Client: The target is an HTH marR-type domain-containing protein from Thermaceae.

Target sequence: MIVLAEPEIKAELPLPAELLPYLGFVLSKATASLHGWVNAELAGLRLDFKQVGFLALLYLQGPQSQIELGRKLRIDRTTVVGMVDDLEAKGYLERQPNPHDRRAYRLVLTPSGRRAIEQAEKIVLRTQEEFLSPLQPGERETLLALLRRLI

Starting binder: MTEEEELEEALKSALKQRRKAAKAVKKIQKYGDGPDSDKLEEKLLNKYYAYDYYARKALRSLKKLRAAQ

Here is the predicted structure of the unmutated complex.
Amino acid sequence: MIVLAEPEIKAELPLPAELLPYLGFVLSKATASLHGWVNAELAGLRLDFKQVGFLALLYLQGPQSQIELGRKLRIDRTTVVGMVDDLEAKGYLERQPNPHDRRAYRLVLTPSGRRAIEQAEKIVLRTQEEFLSPLQPGERETLLALLRRLI
Amino acid sequence: MTEEEELEEALKSALKQRRKAAKAVKKIQKYGDGPDSDKLEEKLLNKYYAYDYYARKALRSLKKLRAAQ
């Protein structure tokens, strides 16, 4: 049996052992823990993991519509509107009119948003390394490869 | 205060807050109902994971510091 947690820190919310054979349960709890760690580090940028994904697509793929981003990230329209409002209020992106459809906005990163996502990428990658530290290096690569085959 | 003493205090504080968040989660899981309780549980779980991270980070830093001596 491989111990994935550091032994000096006892679990305050132990997981039911009877559910550990179920992949969906284990993945759900691992994901919640990882997001909690990443969000703790991202708080200084006033971002969470979901918002970083949103900004990252704009950074990597360039300006695009709310509808395109929502579809790519599989986020409902109402949630995307709220996310865009919040990120615009923080100065990380701005809405631009679409020349061919004035009711369709094009989202563009501001200079502040570009700097924030560049910093957030470093935080996410570093925190992911810390999260995976109980695993051997070969196990880390294998885990990611296996998970990619399932999505 | 030394670096070691600062890290020990950070670890102790993070573990204390982690335990407080865990107790709050257990209470809402036992007695809570409805969507307001579900939302609060999620917020408390996020606090739990944040303090879990800070505790583990402090502990790893302590181990590195002590190993270098």

Consultant: The structures and effects discussed here are unverified computational predictions, not measurements.

Client: What do Arg18His, Lys26Arg and Tyr48Ser together do to target engagement?

Consultant: Predicted engagement is weaker, with no reliable placement of the binder. In the starting design, our reference, these first- and second-helix residues hold the target's loop at Lys10, Glu12 and Leu13. Shortening two of them may loosen that hold.

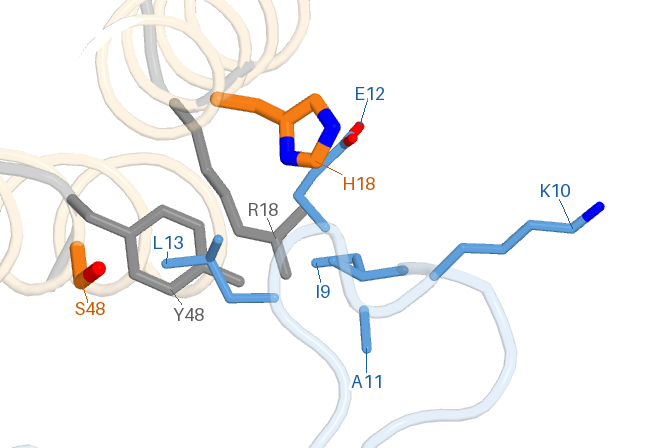
Arg18His and Tyr48Ser overlaid on the reference pose near target Lys10, Glu12 and Leu13, with old side chains gray, new ones orange and target residues blue. These views use one predicted model apiece and draw its polar contacts as dashes; the text goes by what most predictions agree on, which may be fewer bonds.

Client: How would Ala22Asp with Arg56Gln change the interaction?

Consultant: It would likely weaken it, and the pose becomes uncertain. Binder Ala22 rests against target Glu12 and Leu13, where aspartate could be repelled. Arg56 lies along target Ile9 and Trp37, which glutamine may cover less well.

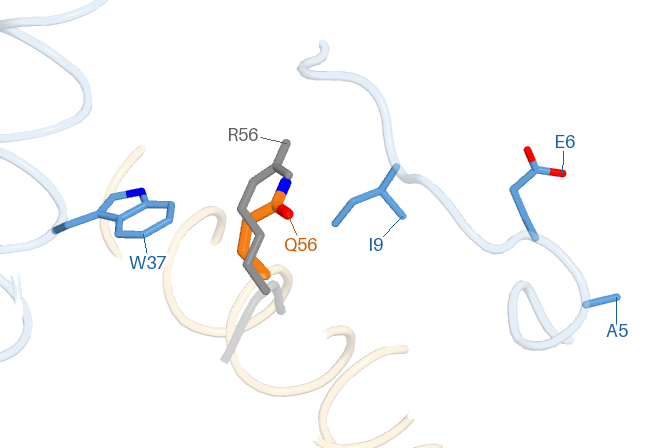
Arg56Gln near target Glu6, Ile9 and Trp37.

Client: Is Arg18Asp with Asp52Ile an upgrade?

Consultant: No, it's a predicted downgrade, without a dependable pose. Binder Arg18 hydrogen-bonds to the backbone of target Lys10, and Asp52 to target Trp37. Neither replacement is likely to preserve its bond.

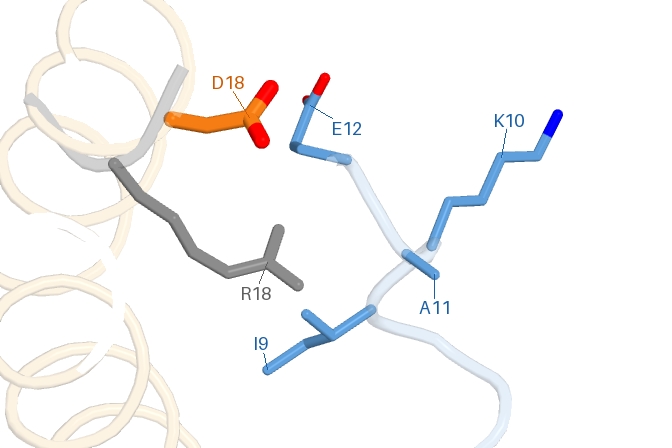
Arg18Asp overlaid on the reference pose near target Lys10 and Glu12.

Client: Would I regret ordering Asn46Ile?

Consultant: No, predicted binding improves greatly, and this mutant becomes the reference. On the binder's second helix, Asn46 has no lasting contact, whereas isoleucine nestles against Ala32 and His35 of a target helix, probably burying nonpolar surface. Binder Arg18 also gains a salt bridge to target Glu12.

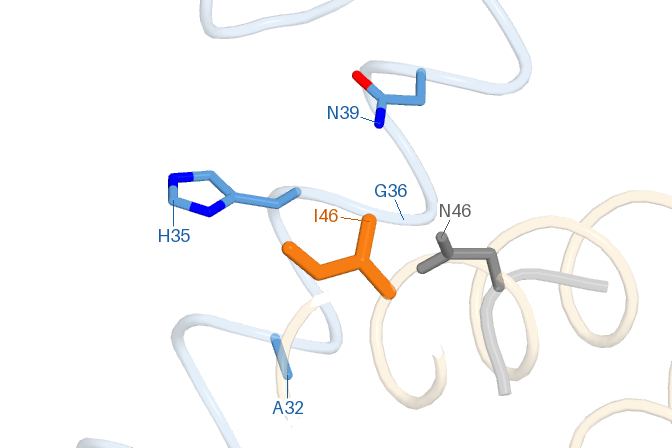
Asn46Ile near target Ala32 and His35.

Client: Would the binder hold on more firmly with Tyr49Asp?

Consultant: No, far less firmly in the prediction, which finds no clear pose. The binder's tyrosine covers target Lys29, Ala32 and Ser33. A short, charged aspartate presumably cannot replace that broad ring.

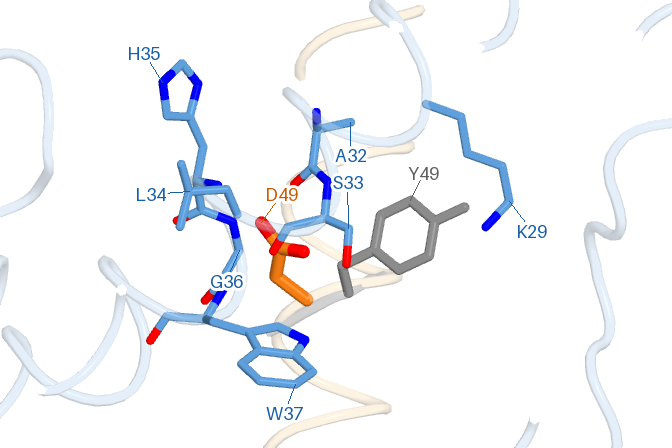
Tyr49Asp overlaid on the reference pose near target Lys29, Ala32 and Ser33.

Client: What is the expected outcome of Tyr48His with Leu59Tyr?

Consultant: Likely comparable to the reference, which stays. Histidine still lies against target Glu12 and Leu13, though without tyrosine's backbone hydrogen bond. Tyr59 keeps leucine's contact with target Ile9 but not Glu6. Both sites seem to tolerate these rings.

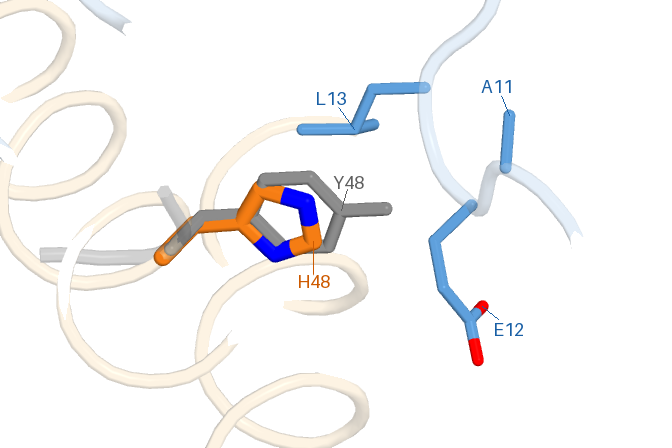
Tyr48His near target Glu12 and Leu13.

Client: Predict the consequence of Val25Ile, Tyr54Arg and Lys57Val.

Consultant: Probably much weaker engagement, with no settled pose. In the reference, Val25 touches target Leu13, Tyr54 contacts Ala40 and bonds to its backbone, and Lys57 pairs with Glu41. Valine cannot make that salt bridge, though any of the three changes could contribute.

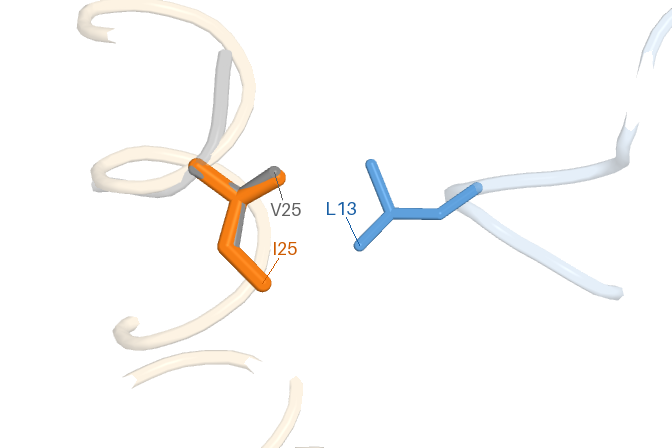
Val25Ile overlaid on the reference pose near target Leu13.

Client: How would Tyr53Gln change the interaction?

Consultant: It would likely weaken it greatly, leaving the binder's position unresolved. Tyr53, on the second helix, fits against target Trp37, Ala40, Glu41 and Glu130 and hydrogen-bonds to both glutamates. Glutamine can form hydrogen bonds, but probably lacks the necessary reach and surface.

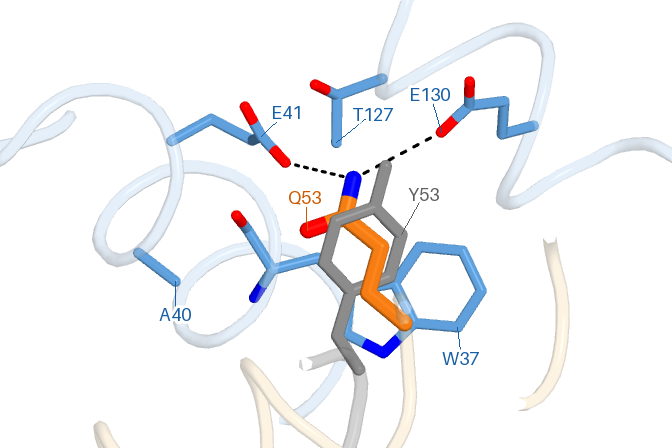
Tyr53Gln near target Trp37, Ala40, Glu41 and Glu130.

Client: Are Lys26Ala, Ala50Gln and Lys63Arg together an upgrade?

Consultant: No, a predicted downgrade. Arg63 forms salt bridges with target Glu6 and Glu8, which lysine only grazes, and Gln50 extends from target Gly36 to Asn39 and Ala40. However, Ala26 loses target Leu13, and binder Tyr48 and Tyr49 each lose a contact, possibly outweighing the gains.

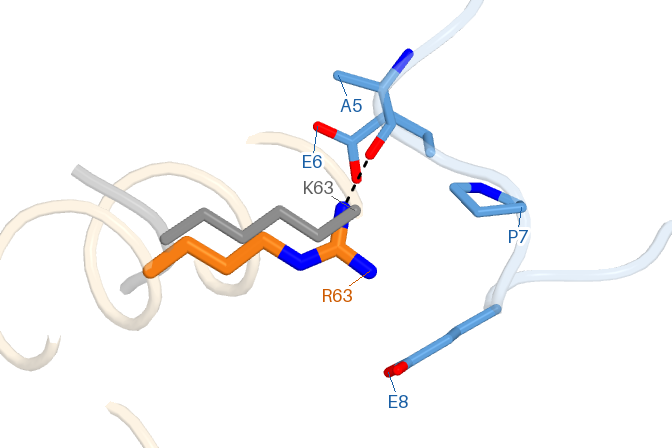
Lys63Arg near target Glu6 and Glu8.

Client: Would I regret ordering Ala22Phe, Ala50Leu and Arg56Val?

Consultant: Probably; predicted binding gets worse, and the binder shifts. Phe22 retains target Glu12 and Leu13, Leu50 moves from Gly36 to Ala40, and Val56 trades Glu6 and Ile9 for Trp37. Binder Ile46 loses target Ala32. Bulk replacing the two alanines may displace the helices.

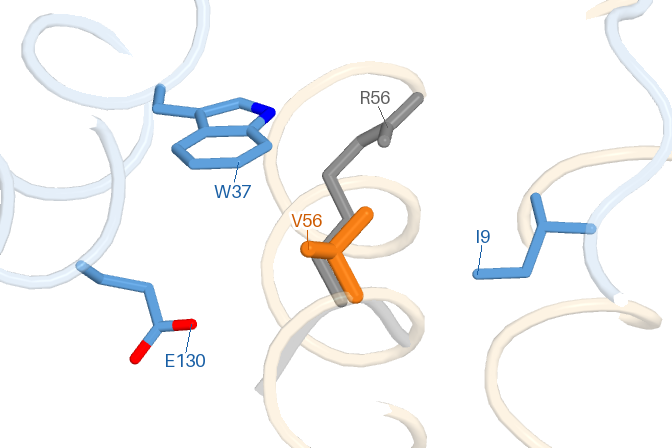
Arg56Val near target Ile9 and Trp37, with the old binder overlaid on the new pose.

Client: Would Glu9Ala with Leu45Glu give a firmer hold?

Consultant: Yes, a firmer one is predicted, and both changes enter the reference. Binder Leu45 only brushes target Leu13 and Ala32, while glutamate forms a salt bridge with target Lys29. That is the plausible gain, since binder position 9 has no stable contact either way, but neither change is tried alone.

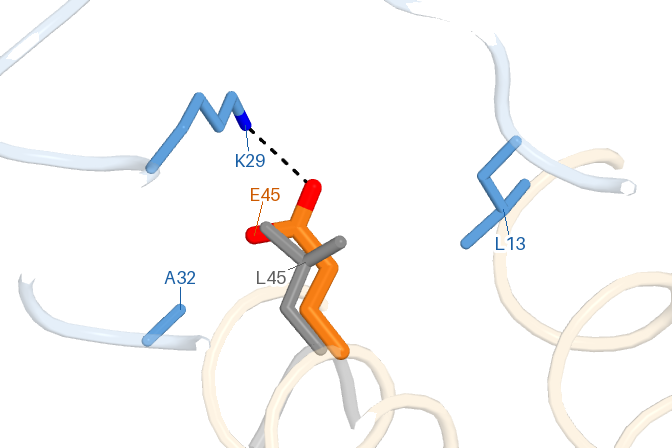
Leu45Glu near target Leu13, Lys29 and Ala32.

Client: What should I expect from Arg18Thr, Lys26Arg and Arg60Lys?

Consultant: Binding is likely severely impaired, with no trustworthy pose. Binder Arg18 holds target Lys10 and Glu12, Lys26 meets Glu12 and Leu13, and Arg60 bridges Glu6 and Glu130. Two changes preserve charge, so the short, neutral threonine is the main suspect, though unproven.

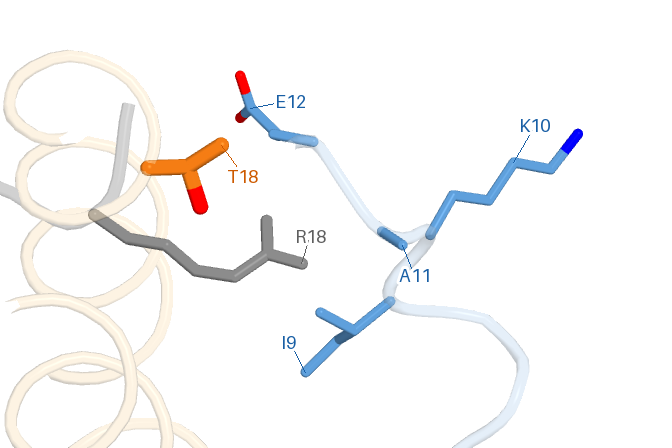
Arg18Thr overlaid on the reference pose near target Lys10 and Glu12.

Client: What do Arg19Asn, Ile46Tyr and Tyr49Trp do to engagement?

Consultant: It is probably far weaker, and no convincing pose emerges. Asparagine cannot keep Arg19's salt bridge to target Glu12. Binder Ile46 and Tyr49 both sit against target Ala32, where two larger side chains may crowd each other.

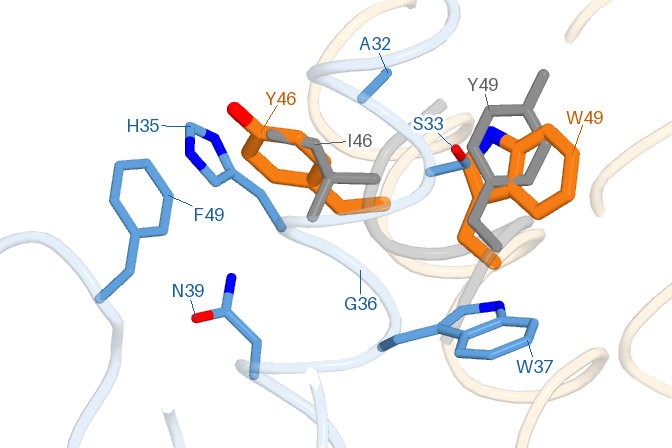
Ile46Tyr and Tyr49Trp near target Ala32, Ser33 and His35.

Client: How would Lys26Arg, Ile28Val and Tyr54Leu change the interaction?

Consultant: They are predicted to strengthen it, and all three join the reference. Arg26 keeps the bond to target Glu12's backbone but loses Leu13. Leu54 still touches target Ala40, without tyrosine's hydrogen bond, and position 28 stays off the interface. Binder Ala22 regains contact with target Glu12, but the contacts don't really explain the improvement.

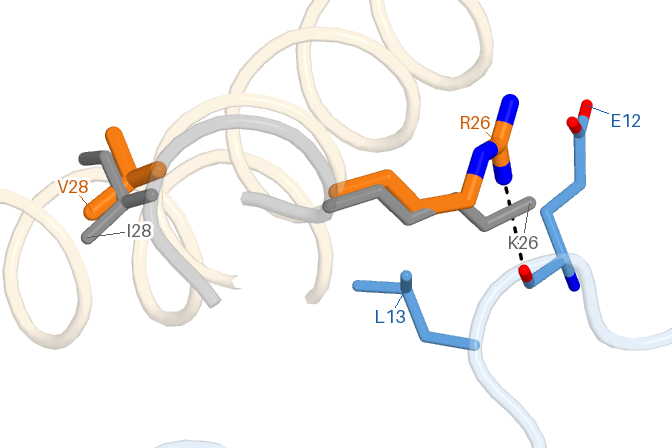
Lys26Arg and Ile28Val with target Glu12 and Leu13.

Client: Are Val25Ile, Gly34Ser and Tyr53Phe together an upgrade?

Consultant: No, the prediction is a downgrade. Ile25 still meets target Leu13, and binder loop position 34 remains clear of the target. Phe53 keeps tyrosine's packing but loses the hydrogen bonds to target Glu41 and Glu130, making the missing hydroxyl the likeliest cause.

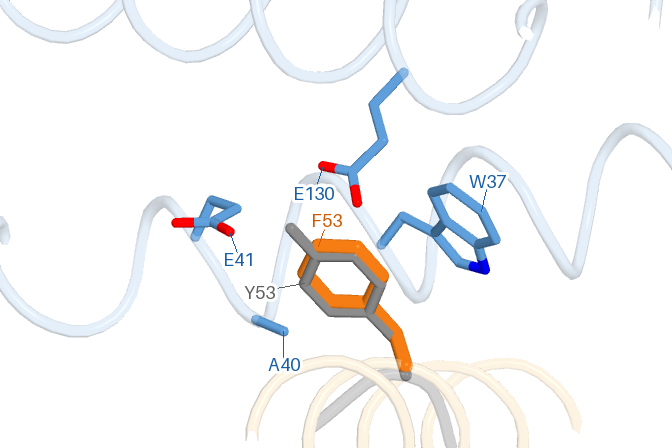
Tyr53Phe near target Trp37, Glu41 and Glu130.

Client: Would I regret ordering Arg56Lys?

Consultant: Not really; predicted binding is about unchanged, so the reference stays. Lysine still lies along target Ile9, but loses arginine's backbone bonds and its salt bridge to target Glu6. Binder Arg60 also releases Glu6. Those links seem dispensable here.

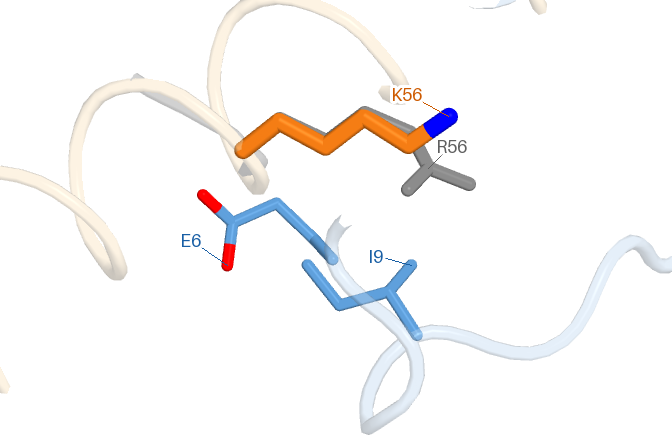
Arg56Lys near target Glu6 and Ile9.

Client: Would the binder hold on more firmly with Tyr53Ile?

Consultant: No, less firmly according to the prediction. Of tyrosine's four target partners, isoleucine reaches only Trp37, and both hydrogen bonds disappear. Binder Lys57 picks up target Glu130, apparently without compensating. Hydrophobicity alone seems insufficient at this site.

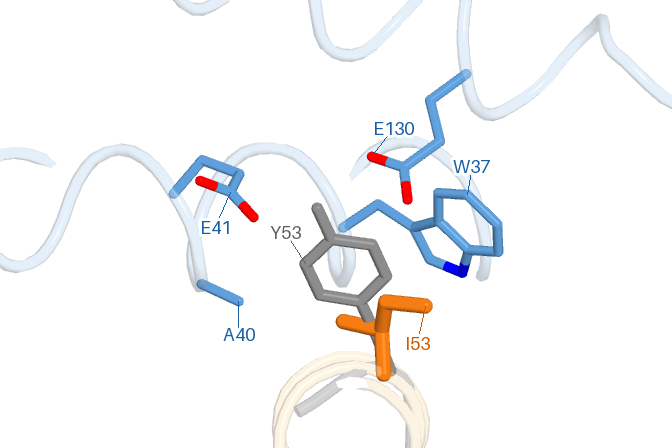
Tyr53Ile near target Trp37, Ala40, Glu41 and Glu130.

Client: What is the expected outcome of Ala50Leu with Arg60Ile?

Consultant: Likely impaired relative to the reference. Leu50 adds target Asn39 and Ala40 to its Gly36 contact, but Ile60 gives up the salt bridges to target Glu6 and Glu130. Binder Lys63 also loses target Glu8. The lost charge pairing may outweigh the extra packing.

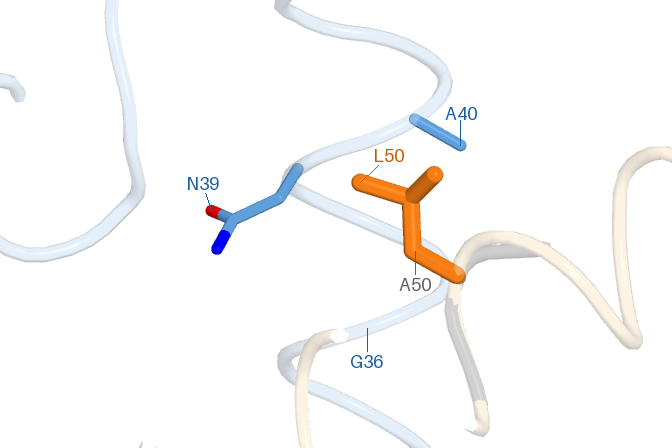
Ala50Leu near target Gly36, Asn39 and Ala40.

Client: Which design comes out best overall?

Consultant: The one carrying Glu9Ala, Lys26Arg, Ile28Val, Leu45Glu, Asn46Ile and Tyr54Leu, which is predicted to bind far better than the start.

Its sequence is: MTEEEELEAALKSALKQRRKAAKAVRKVQKYGDGPDSDKLEEKLEIKYYAYDYLARKALRSLKKLRAAQ

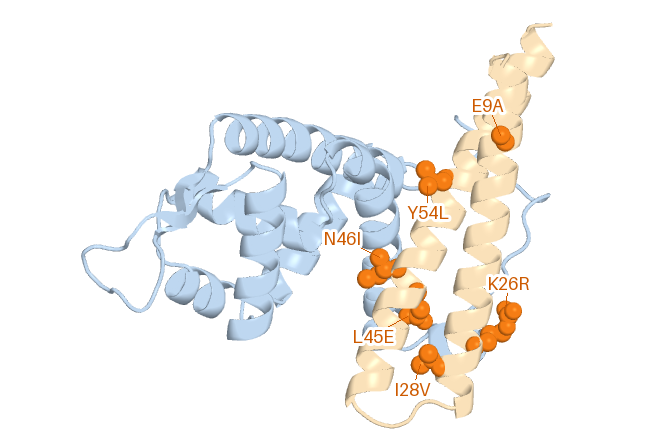
The final complex, with the target pale blue, the binder pale orange and side chains that differ from the start as orange spheres.

Client: What does this target want from a binder?

Consultant: The predictions favor close packing against the target's helix, flanked by complementary charges. The clearest evidence, from single changes, supports binder Ile46 against target Ala32 and His35, Tyr49 over Ala32 and Ser33, and Tyr53 beside Trp37, its hydroxyl reaching Glu41 and Glu130.

Combined changes suggest keeping positive residues at binder positions 18 and 19 for target Glu12, at 57 for Glu41, and at 60 for Glu6 and Glu130, plus glutamate at 45 for Lys29. Position 56 accepts arginine or lysine, 48 tyrosine or histidine, and 54 leucine or tyrosine.

The predictions argue against aspartate at 49, replacing Tyr53, and shortening Arg18. More tentatively, they discourage enlarging Ala22 or Ala50: every mutant that does so fares worse, even when it adds contacts, although each also carries other changes.